The target is heptaprenyl diphosphate synthase component 1 from Chryseomicrobium.

Target sequence: MTKHYQIQIDTWKQEIADILYHPTLVQYTGVPALSDLRMASLFLPLLVSKKTDKIDCYYATAIIYIALSSHDHVLQKGTLNKAQQLQVLAGDYYSGKYYQLLSEAGHIQLIKRLTESIRLMTEARTALMQENTLSKEEQQQAYQIIVTAPTLALYEELELLQYGKLAASLAIIDPQLEFAQPDSLLIQQENVLQLIEADKTLEEDLKDYMKSLIEAVLPHKTKL

Starting binder sequence: SFFFFFFLKIILKNSLSTDEAIELLDIAIELFADLNDPDTIHKLKKVKKLYKKGKKGEVFKVII

Here is the predicted structure of the unmutated complex.
Amino acid sequence: MTKHYQIQIDTWKQEIADILYHPTLVQYTGVPALSDLRMASLFLPLLVSKKTDKIDCYYATAIIYIALSSHDHVLQKGTLNKAQQLQVLAGDYYSGKYYQLLSEAGHIQLIKRLTESIRLMTEARTALMQENTLSKEEQQQAYQIIVTAPTLALYEELELLQYGKLAASLAIIDPQLEFAQPDSLLIQQENVLQLIEADKTLEEDLKDYMKSLIEAVLPHKTKL
Amino acid sequence: SFFFFFFLKIILKNSLSTDEAIELLDIAIELFADLNDPDTIHKLKKVKKLYKKGKKGEVFKVII
Repeated sequence: MTKHYQIQIDTWKQEIADILYHPTLVQYTGVPALSDLRMASLFLPLLVSKKTDKIDCYYATAIIYIALSSHDHVLQKGTLNKAQQLQVLAGDYYSGKYYQLLSEAGHIQLIKRLTESIRLMTEARTALMQENTLSKEEQQQAYQIIVTAPTLALYEELELLQYGKLAASLAIIDPQLEFAQPDSLLIQQENVLQLIEADKTLEEDLKDYMKSLIEAVLPHKTKL
Repeated sequence: SFFFFFFLKIILKNSLSTDEAIELLDIAIELFADLNDPDTIHKLKKVKKLYKKGKKGEVFKVII
């Protein structure tokens, strides 16, 4: 029942991996990918519409998240070994790939929007890394920028901002994000489940698929 | 031309041997050829020449 949504997500992940493929980098980075939850968040409008309009814009936006994640694992401190230096190089390569993809397709306005979103993300990451500079409310706002700014830039360009609230709520519960959240994961999961149940535009099998993704990220559920 | 290029900024701050650094520079040249970025390739080739000559202390002049 939800298998076709998972197959679609897996297909999009494979297309992104193919765009980013380099045989030397894959030996050190593995297959570059977003989590299923982050994929469902970003690609939410296409899951709802069952279309692939502007798919290259979605791929480019996913690649931004991948590029910044590649740098996050290495640029925290200290001297770098060979594998870490290759991760830095991978992030630089991926950032070039998104730009190349959009420029070759003529999506110049989207490049401008995404450039601003990257600036906002970089500012938010820097603020979170500085101890004692932010209130809990400011920390939550910075965290939301980090997980949503490129997605919201994409949605603004494509006139899809009606999806922004649900997409942001899905993105914020991704356990692969390293920054501490002010609220517990259980509270945030309950909030996104309420948004899903209240949304009358979502098909029931899509709601079931999203609930399965949310359940999979809970520590007590994944132990069962 | 894109939002950041960190590789060259930190290549001198790693624990790599000269041979390992040259290996990474060759990989970087291949990647940026795939991106069709001749300005970055030019900088990478200059840095590689400095490493081969034992002049890695002059790399900062290329990064500017």

All structures and changes in binding described here came from computation, and none was measured.

## Variant 1: positions 7 and 11

With Phe7→Arg and Ile11→Leu in the binder's first helix, computed binding went up. Phe7 had lain against target Gln85 and Leu89. In a shifted pose, Arg7 packed on target His71, Val74 and Val88 and formed a salt bridge with Asp92. Leu11 settled against target Gln85 and Val88, whereas Ile11 had only grazed Gln85. Either the charge pairing or the closer packing could have helped, and both substitutions were carried forward.

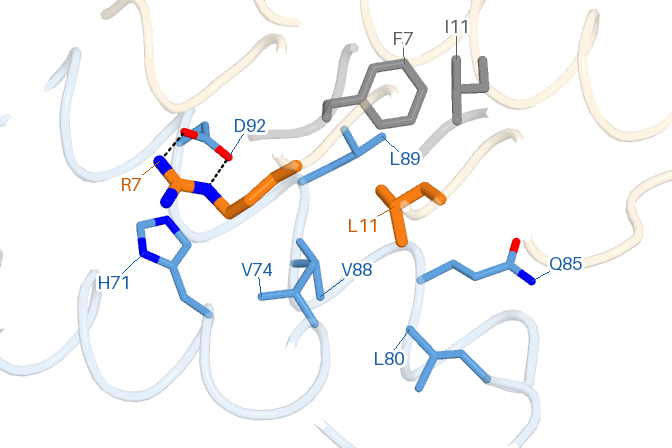
Phe7→Arg and Ile11→Leu near target His71, Val88 and Asp92, with old side chains gray, new ones orange and target residues blue. Throughout, dashed lines are the polar contacts of just the one model drawn; the discussion ignores those that don't recur across predictions.

## Variant 2: positions 7, 30 and 31

Arg7→Thr, Glu30→Ser and Leu31→Phe made the modelled interaction much weaker than in the best design so far. No reliable pose emerged, so the explanation is tentative. Threonine could not replace Arg7's salt bridge, serine might not reach target Thr24 as Glu30 had, and phenylalanine might crowd the second helix's Leu31 site among target His22, Leu25, Leu89 and Tyr93.

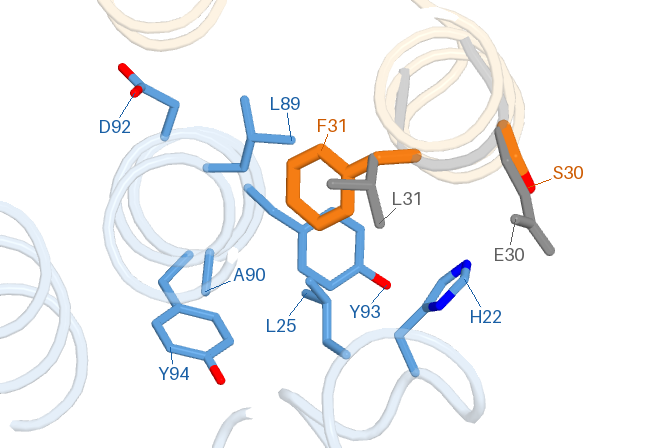
Leu31→Phe and Glu30→Ser, overlaid on the earlier pose near target His22, Leu25 and Tyr93.

## Variant 3: positions 14 and 16

Asn14→Gln and Leu16→Val, in the loop after the binder's first helix, left computed binding about the same. Gln14 kept Asn14's hydrogen bond to the target backbone at Leu80 and added one at Gly78, so the longer amide seemed an adequate substitute. Val16 lost only a glancing contact with target Gln85. Neither was retained.

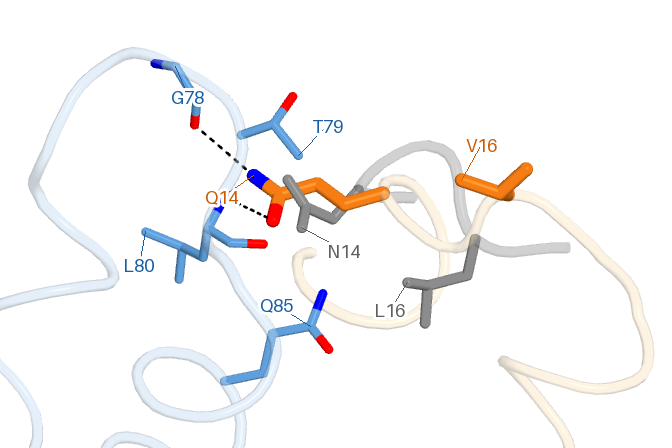
Asn14→Gln and Leu16→Val beside target Gly78, Leu80 and Gln85.

## Variant 4: positions 14 and 39

The variant with Asn14→Ser and Asp39→Ala was expected to be a weaker binder. Ser14 gave up the packing on target Thr79 and Leu80 and the hydrogen bond to Leu80. Position 39, in the binder's third helix, had no lasting target contact either way, which made the loosened loop the likelier cause in this design.

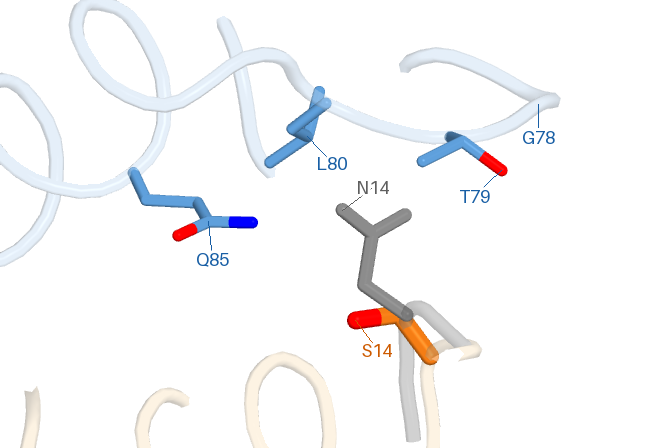
Asn14→Ser beside target Thr79 and Leu80.

## Variant 5: positions 7 and 28

Computed binding fell sharply with Arg7→Tyr and Ala28→Ser. Tyr7 packed on target Val88 and Leu89 and kept a link to Asp92 through its own backbone, but the salt bridge vanished, as did binder Leu11's packing. Ser28 still touched target Leu89, bringing a hydroxyl to a hydrophobic contact. Either substitution could have contributed.

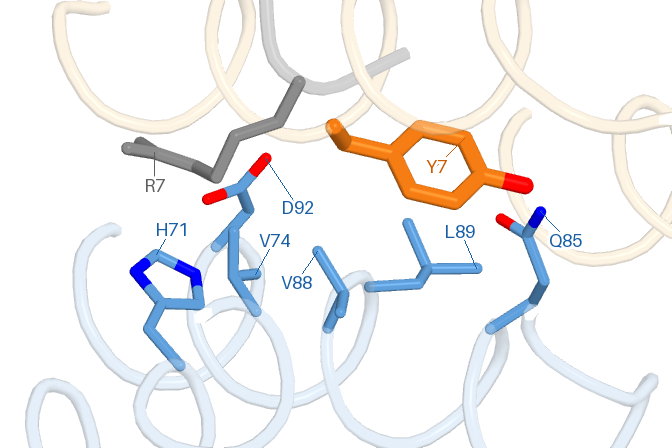
Arg7→Tyr near target Val88, Leu89 and Asp92.

## Variant 6: positions 24 and 31

Leu24→Ser and Leu31→His gave a far weaker modelled interaction, and the binder could not be placed with confidence. Its Leu24 had only brushed target Gln85, Leu86 and Leu89, while Leu31 had packed closely around target Leu25 and Tyr93. Making both more polar plausibly spoiled the second helix's hydrophobic face.

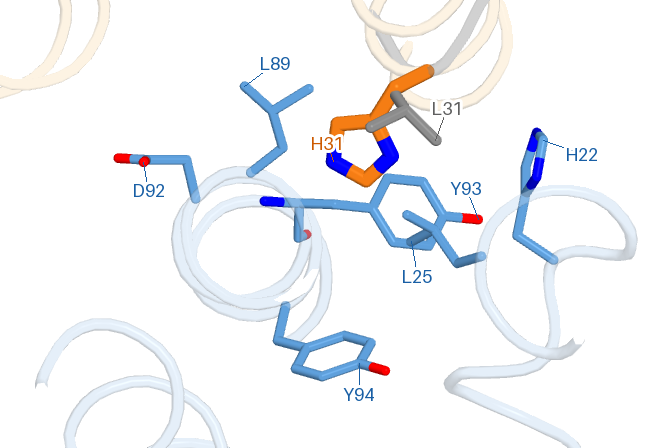
Leu31→His, overlaid on the earlier pose near target Leu25, Leu89 and Tyr93.

## Variant 7: positions 11 and 36

After Leu11→Val and Asn36→Phe, computed binding went down. Val11 touched target Gln85 and Val88 just as leucine had, and neither residue at binder loop position 36 engaged the target. These contacts did not explain the drop, although nearby binder Asn14 lost its hydrogen bond to target Leu80.

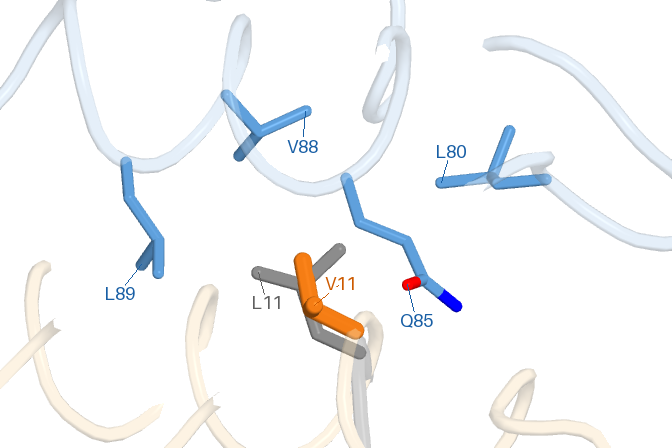
Leu11→Val against target Gln85 and Val88.

## Variant 8: positions 31 and 35

Leu31→Gln with Leu35→Val was expected to be a much weaker binder, and yielded no trustworthy pose. Glutamine may have been too polar for the site beside target Leu25 and Leu89. Valine, shorter and less suited to helices, may have failed to reproduce Leu35's packing on target Tyr93, Gly96 and Lys97.

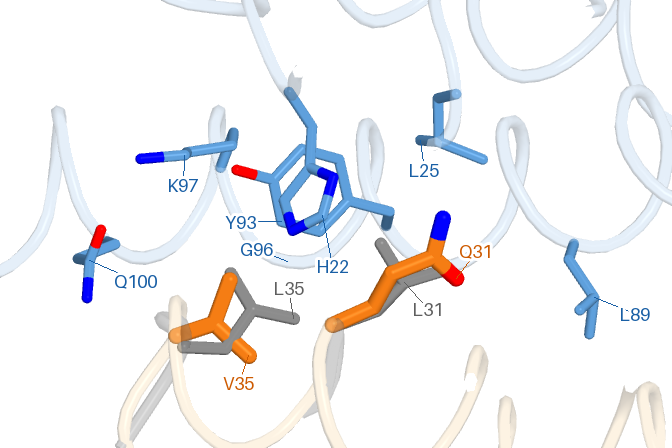
Leu31→Gln and Leu35→Val, overlaid on the earlier pose near target Leu25, Tyr93 and Lys97.

## Variant 9: positions 7, 15 and 16

The modelled interaction got stronger with Arg7→Phe, Ser15→Asp and Leu16→Asn. The pose shifted, and the restored Phe7 packed on target Leu89 while its backbone hydrogen-bonded to Asp92, so the salt bridge was evidently dispensable. Asn16 formed a hydrogen bond with target Gln85, which leucine had barely reached. Position 15 stayed clear of the target, and binder Leu11 lost most of its contact. The new amide pairing may have helped, but was not tested alone. This variant became the best design so far.

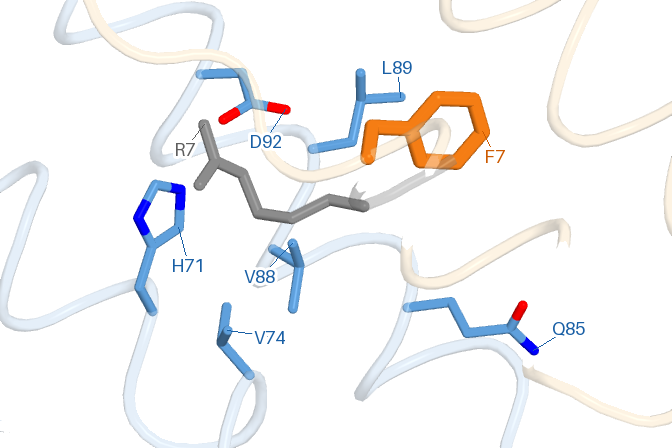
Arg7→Phe near target Val88, Leu89 and Asp92.

## Variant 10: positions 6 and 34

Phe6→Pro and Asp34→Glu hardly moved computed binding. Pro6, early in the first helix, still packed on target His71, but lost Val74 and, lacking a backbone NH, the hydrogen bond to Asp92. Glu34 kept Asp34's hydrogen bond to target Tyr93 without its salt bridge to Lys97. The lost contacts seemed nonessential, but the variant was not adopted.

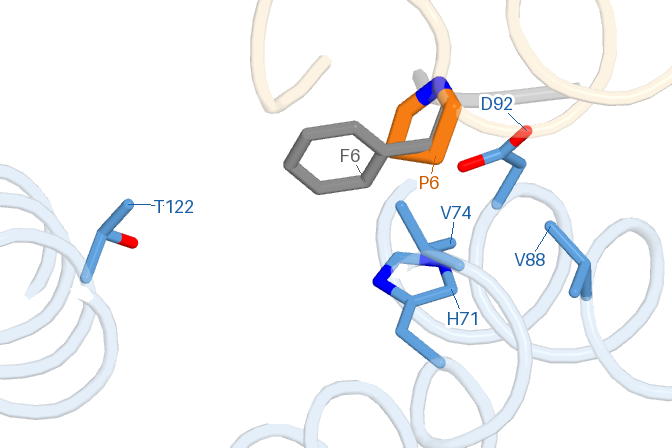
Phe6→Pro near target His71, Val74 and Asp92.

## Variant 11: positions 6, 10 and 34

Combining Phe6→Pro, Ile10→Val and Asp34→Glu also left the modelled interaction essentially unchanged. Pro6 and Glu34 behaved as before. Val10 kept isoleucine's packing on target Leu80 and Val88 and also touched Val74, suggesting that a smaller branched side chain served this hydrophobic patch equally well.

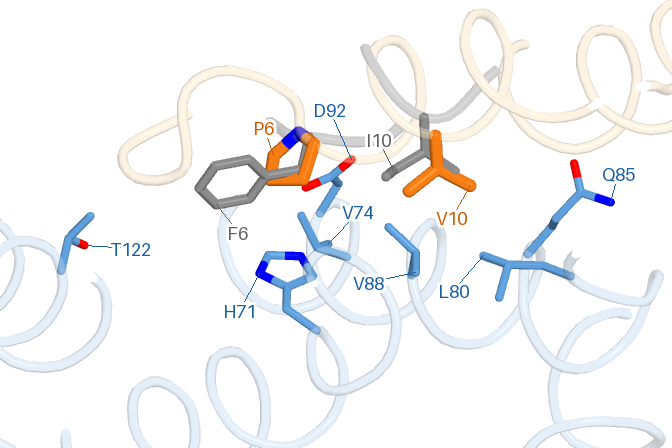
Ile10→Val and Phe6→Pro near target His71, Val74, Leu80 and Val88.

## Variant 12: positions 6 and 14

Computed binding held level with Phe6→Pro and Asn14→Ser. Pro6 again touched only target His71. Ser14 rested on target Gln85 but lost asparagine's hydrogen bonds to Leu80 and Gln85. Serine had accompanied a decline in variant 4; here, binder Asn16 may have helped to hold the loop.

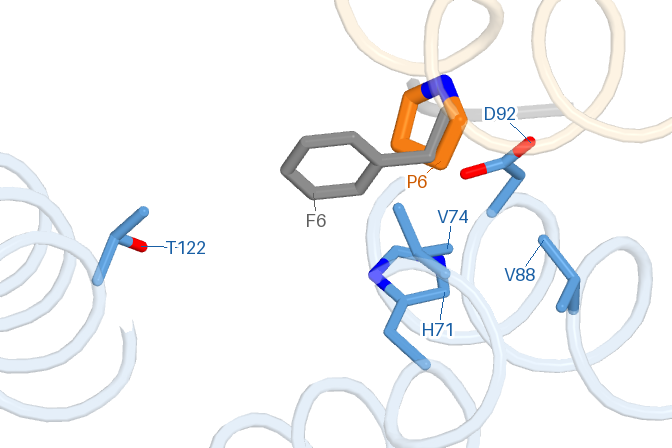
Phe6→Pro beside target His71 and Val74.

## Variant 13: positions 27 and 35

Ile27→Val and Leu35→Asn weakened the modelled interaction. Val27 kept the packing on target Thr24 and Leu86 and added Leu89. Asn35 gained a hydrogen bond to the backbone of target Tyr93 but no longer covered Gly96. Since glycine leaves a hollow that a hydrophobic side chain can fill, losing leucine was the more plausible cost.

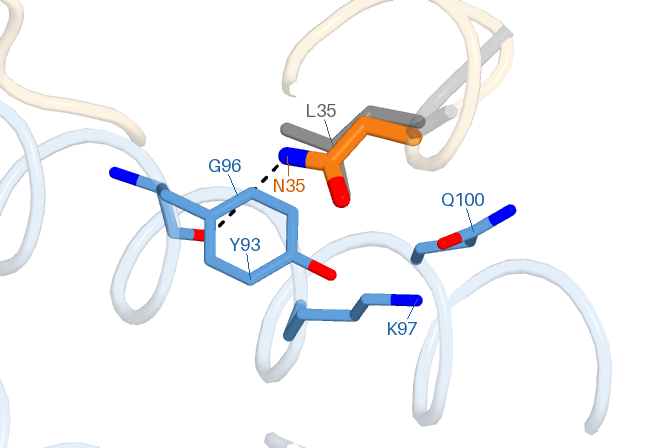
Leu35→Asn near target Tyr93, Gly96 and Lys97.

## Variant 14: positions 5, 14 and 32

Phe5→His, Asn14→Met and Phe32→Val lowered computed binding. His5, like Phe5, only skimmed target Asp92. Met14 packed on target Thr79, Leu80 and Gln85 but made neither of asparagine's hydrogen bonds, and Val32 fell short of Asp92, which Phe32 had touched. Serine had shed those bonds without penalty in variant 12, so methionine's bulk or the missing ring at 32 may have mattered more.

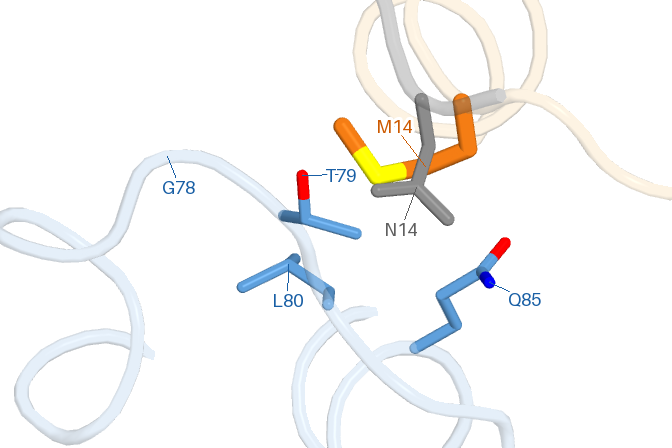
Asn14→Met beside target Thr79, Leu80 and Gln85.

## Variant 15: positions 2, 10 and 14

With Phe2→Asp, Ile10→Ala and Asn14→Ser, the design was expected to bind about as well as the best so far. Asp2 lost only faint contacts with target Thr115 and Ile118, and Ala10 held Val88 while releasing Leu80. This time Ser14 hydrogen-bonded to both target Leu80 and Gln85, suggesting that a small hydroxyl could stand in for the amide.

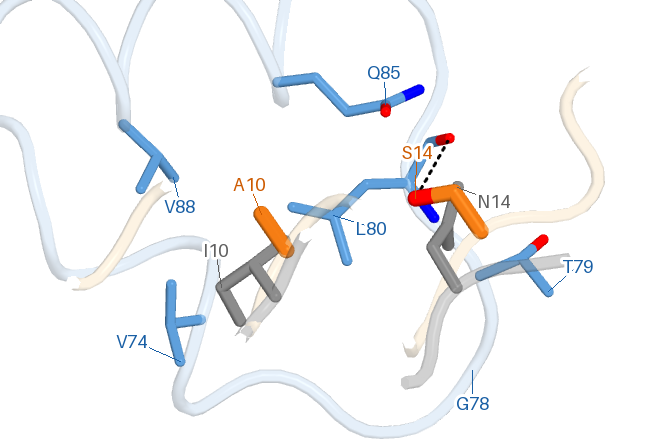
Asn14→Ser and Ile10→Ala near target Leu80, Gln85 and Val88.

## Variant 16: positions 2, 11 and 14

Computed binding dropped steeply with Phe2→Val, Leu11→Gln and Asn14→Tyr. Val2 made no steady contact, and Gln11 gained a hydrogen bond to target Gln85. Tyr14 lay along target Gly78, Thr79 and Leu80, bonding to the Gly78 backbone in place of Leu80 and Gln85. The large ring may have fitted poorly, or losing Leu11 may have unsettled the helix; the contacts did not account for so large a fall.

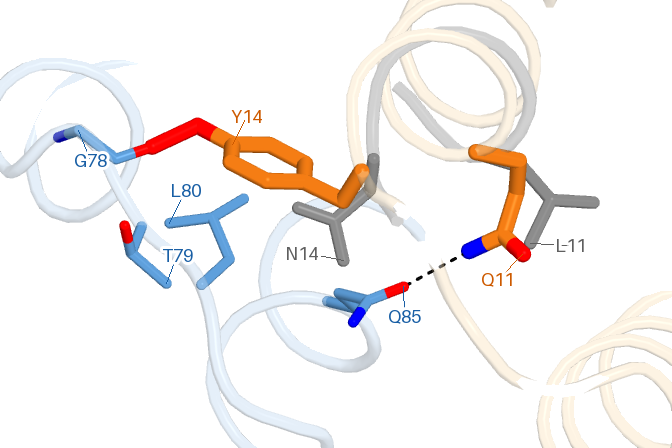
Asn14→Tyr and Leu11→Gln near target Gly78, Leu80 and Gln85.

## Variant 17: positions 1 and 4

Ser1→Pro and Phe4→Ser made no clear difference to the modelled interaction. Pro1 picked up a contact with target Tyr99, and Ser4 grazed Asp92 much as phenylalanine had. These positions in the binder's N-terminal tail appeared to contribute little.

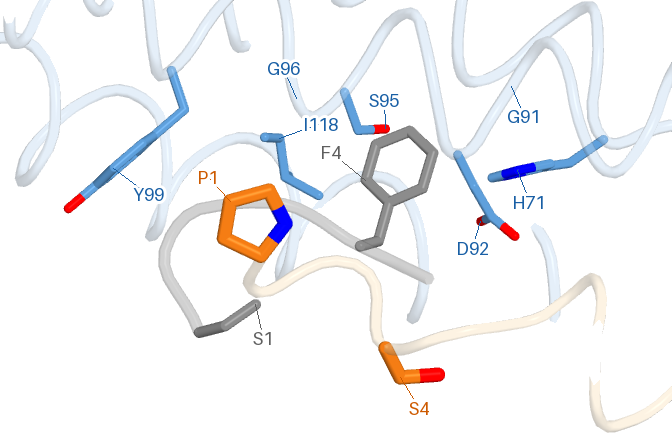
Phe4→Ser and Ser1→Pro near target Asp92, Ser95 and Tyr99.

## Variant 18: positions 31 and 49

Leu31→Ala and Lys49→Glu left computed binding roughly where it was. Ala31 kept target Tyr93 but lost His22, Leu25 and Leu89, while position 49 in the third helix stayed off the target. The site at 31 apparently tolerated underfilling, hinting that earlier failures reflected bulk, polarity or the accompanying substitutions.

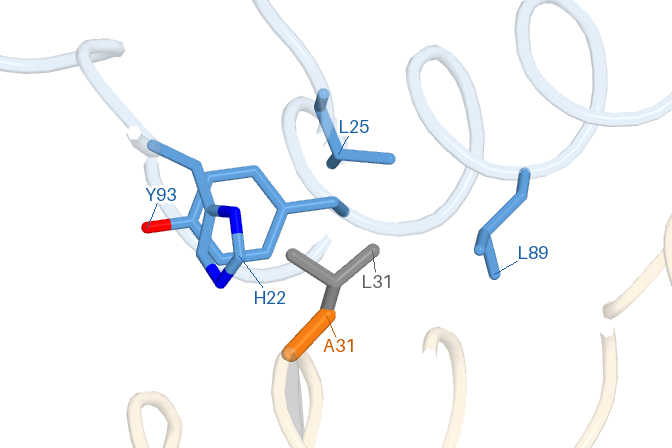
Leu31→Ala near target His22, Leu25, Leu89 and Tyr93.

## The final design and the target's preferences

Variant 9 was the best design overall and was expected to be a much stronger binder than the start, from which it differed by Ile11→Leu, Ser15→Asp and Leu16→Asn.

Final sequence: SFFFFFFLKILLKNDNSTDEAIELLDIAIELFADLNDPDTIHKLKKVKKLYKKGKKGEVFKVII

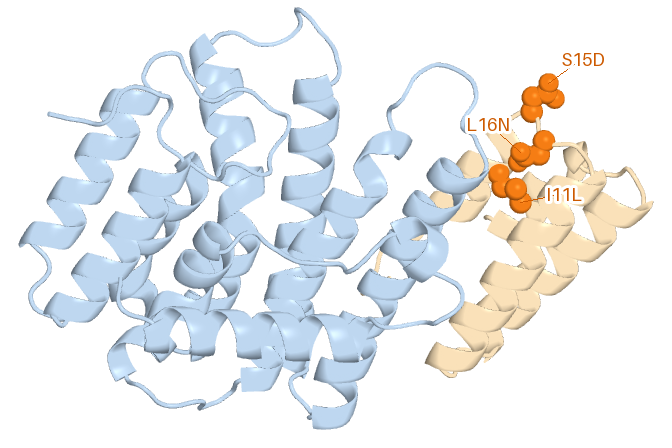
The final complex, with the target pale blue, the binder pale orange and side chains differing from the start as orange spheres.

The predictions favored hydrophobic packing from two binder helices, edged with polar contacts. In the first helix, Phe6, Phe7 and Ile10 covered target His71, Val74, Leu80, Val88 and Leu89, with smaller side chains tolerated at 6 and 10. Leading designs had phenylalanine or arginine at 7 and leucine at 11. The following loop favored asparagine at 16, facing target Gln85, and a modest hydrogen-bonding residue at 14: asparagine, glutamine or, in some backgrounds, serine.

In the second helix, the predictions favored keeping nonpolar residues at 24, 27, 28, 31, 32 and 35, with leucine or alanine at 31 and leucine at 35 over target Gly96. Binder Glu23 and Asp34 paired with target Lys82 and Lys97, though the latter bridge could be spared.

The choices to avoid, each tested only alongside other substitutions, were threonine or tyrosine at 7, methionine or tyrosine at 14, phenylalanine, histidine or glutamine at 31, and valine or asparagine at 35.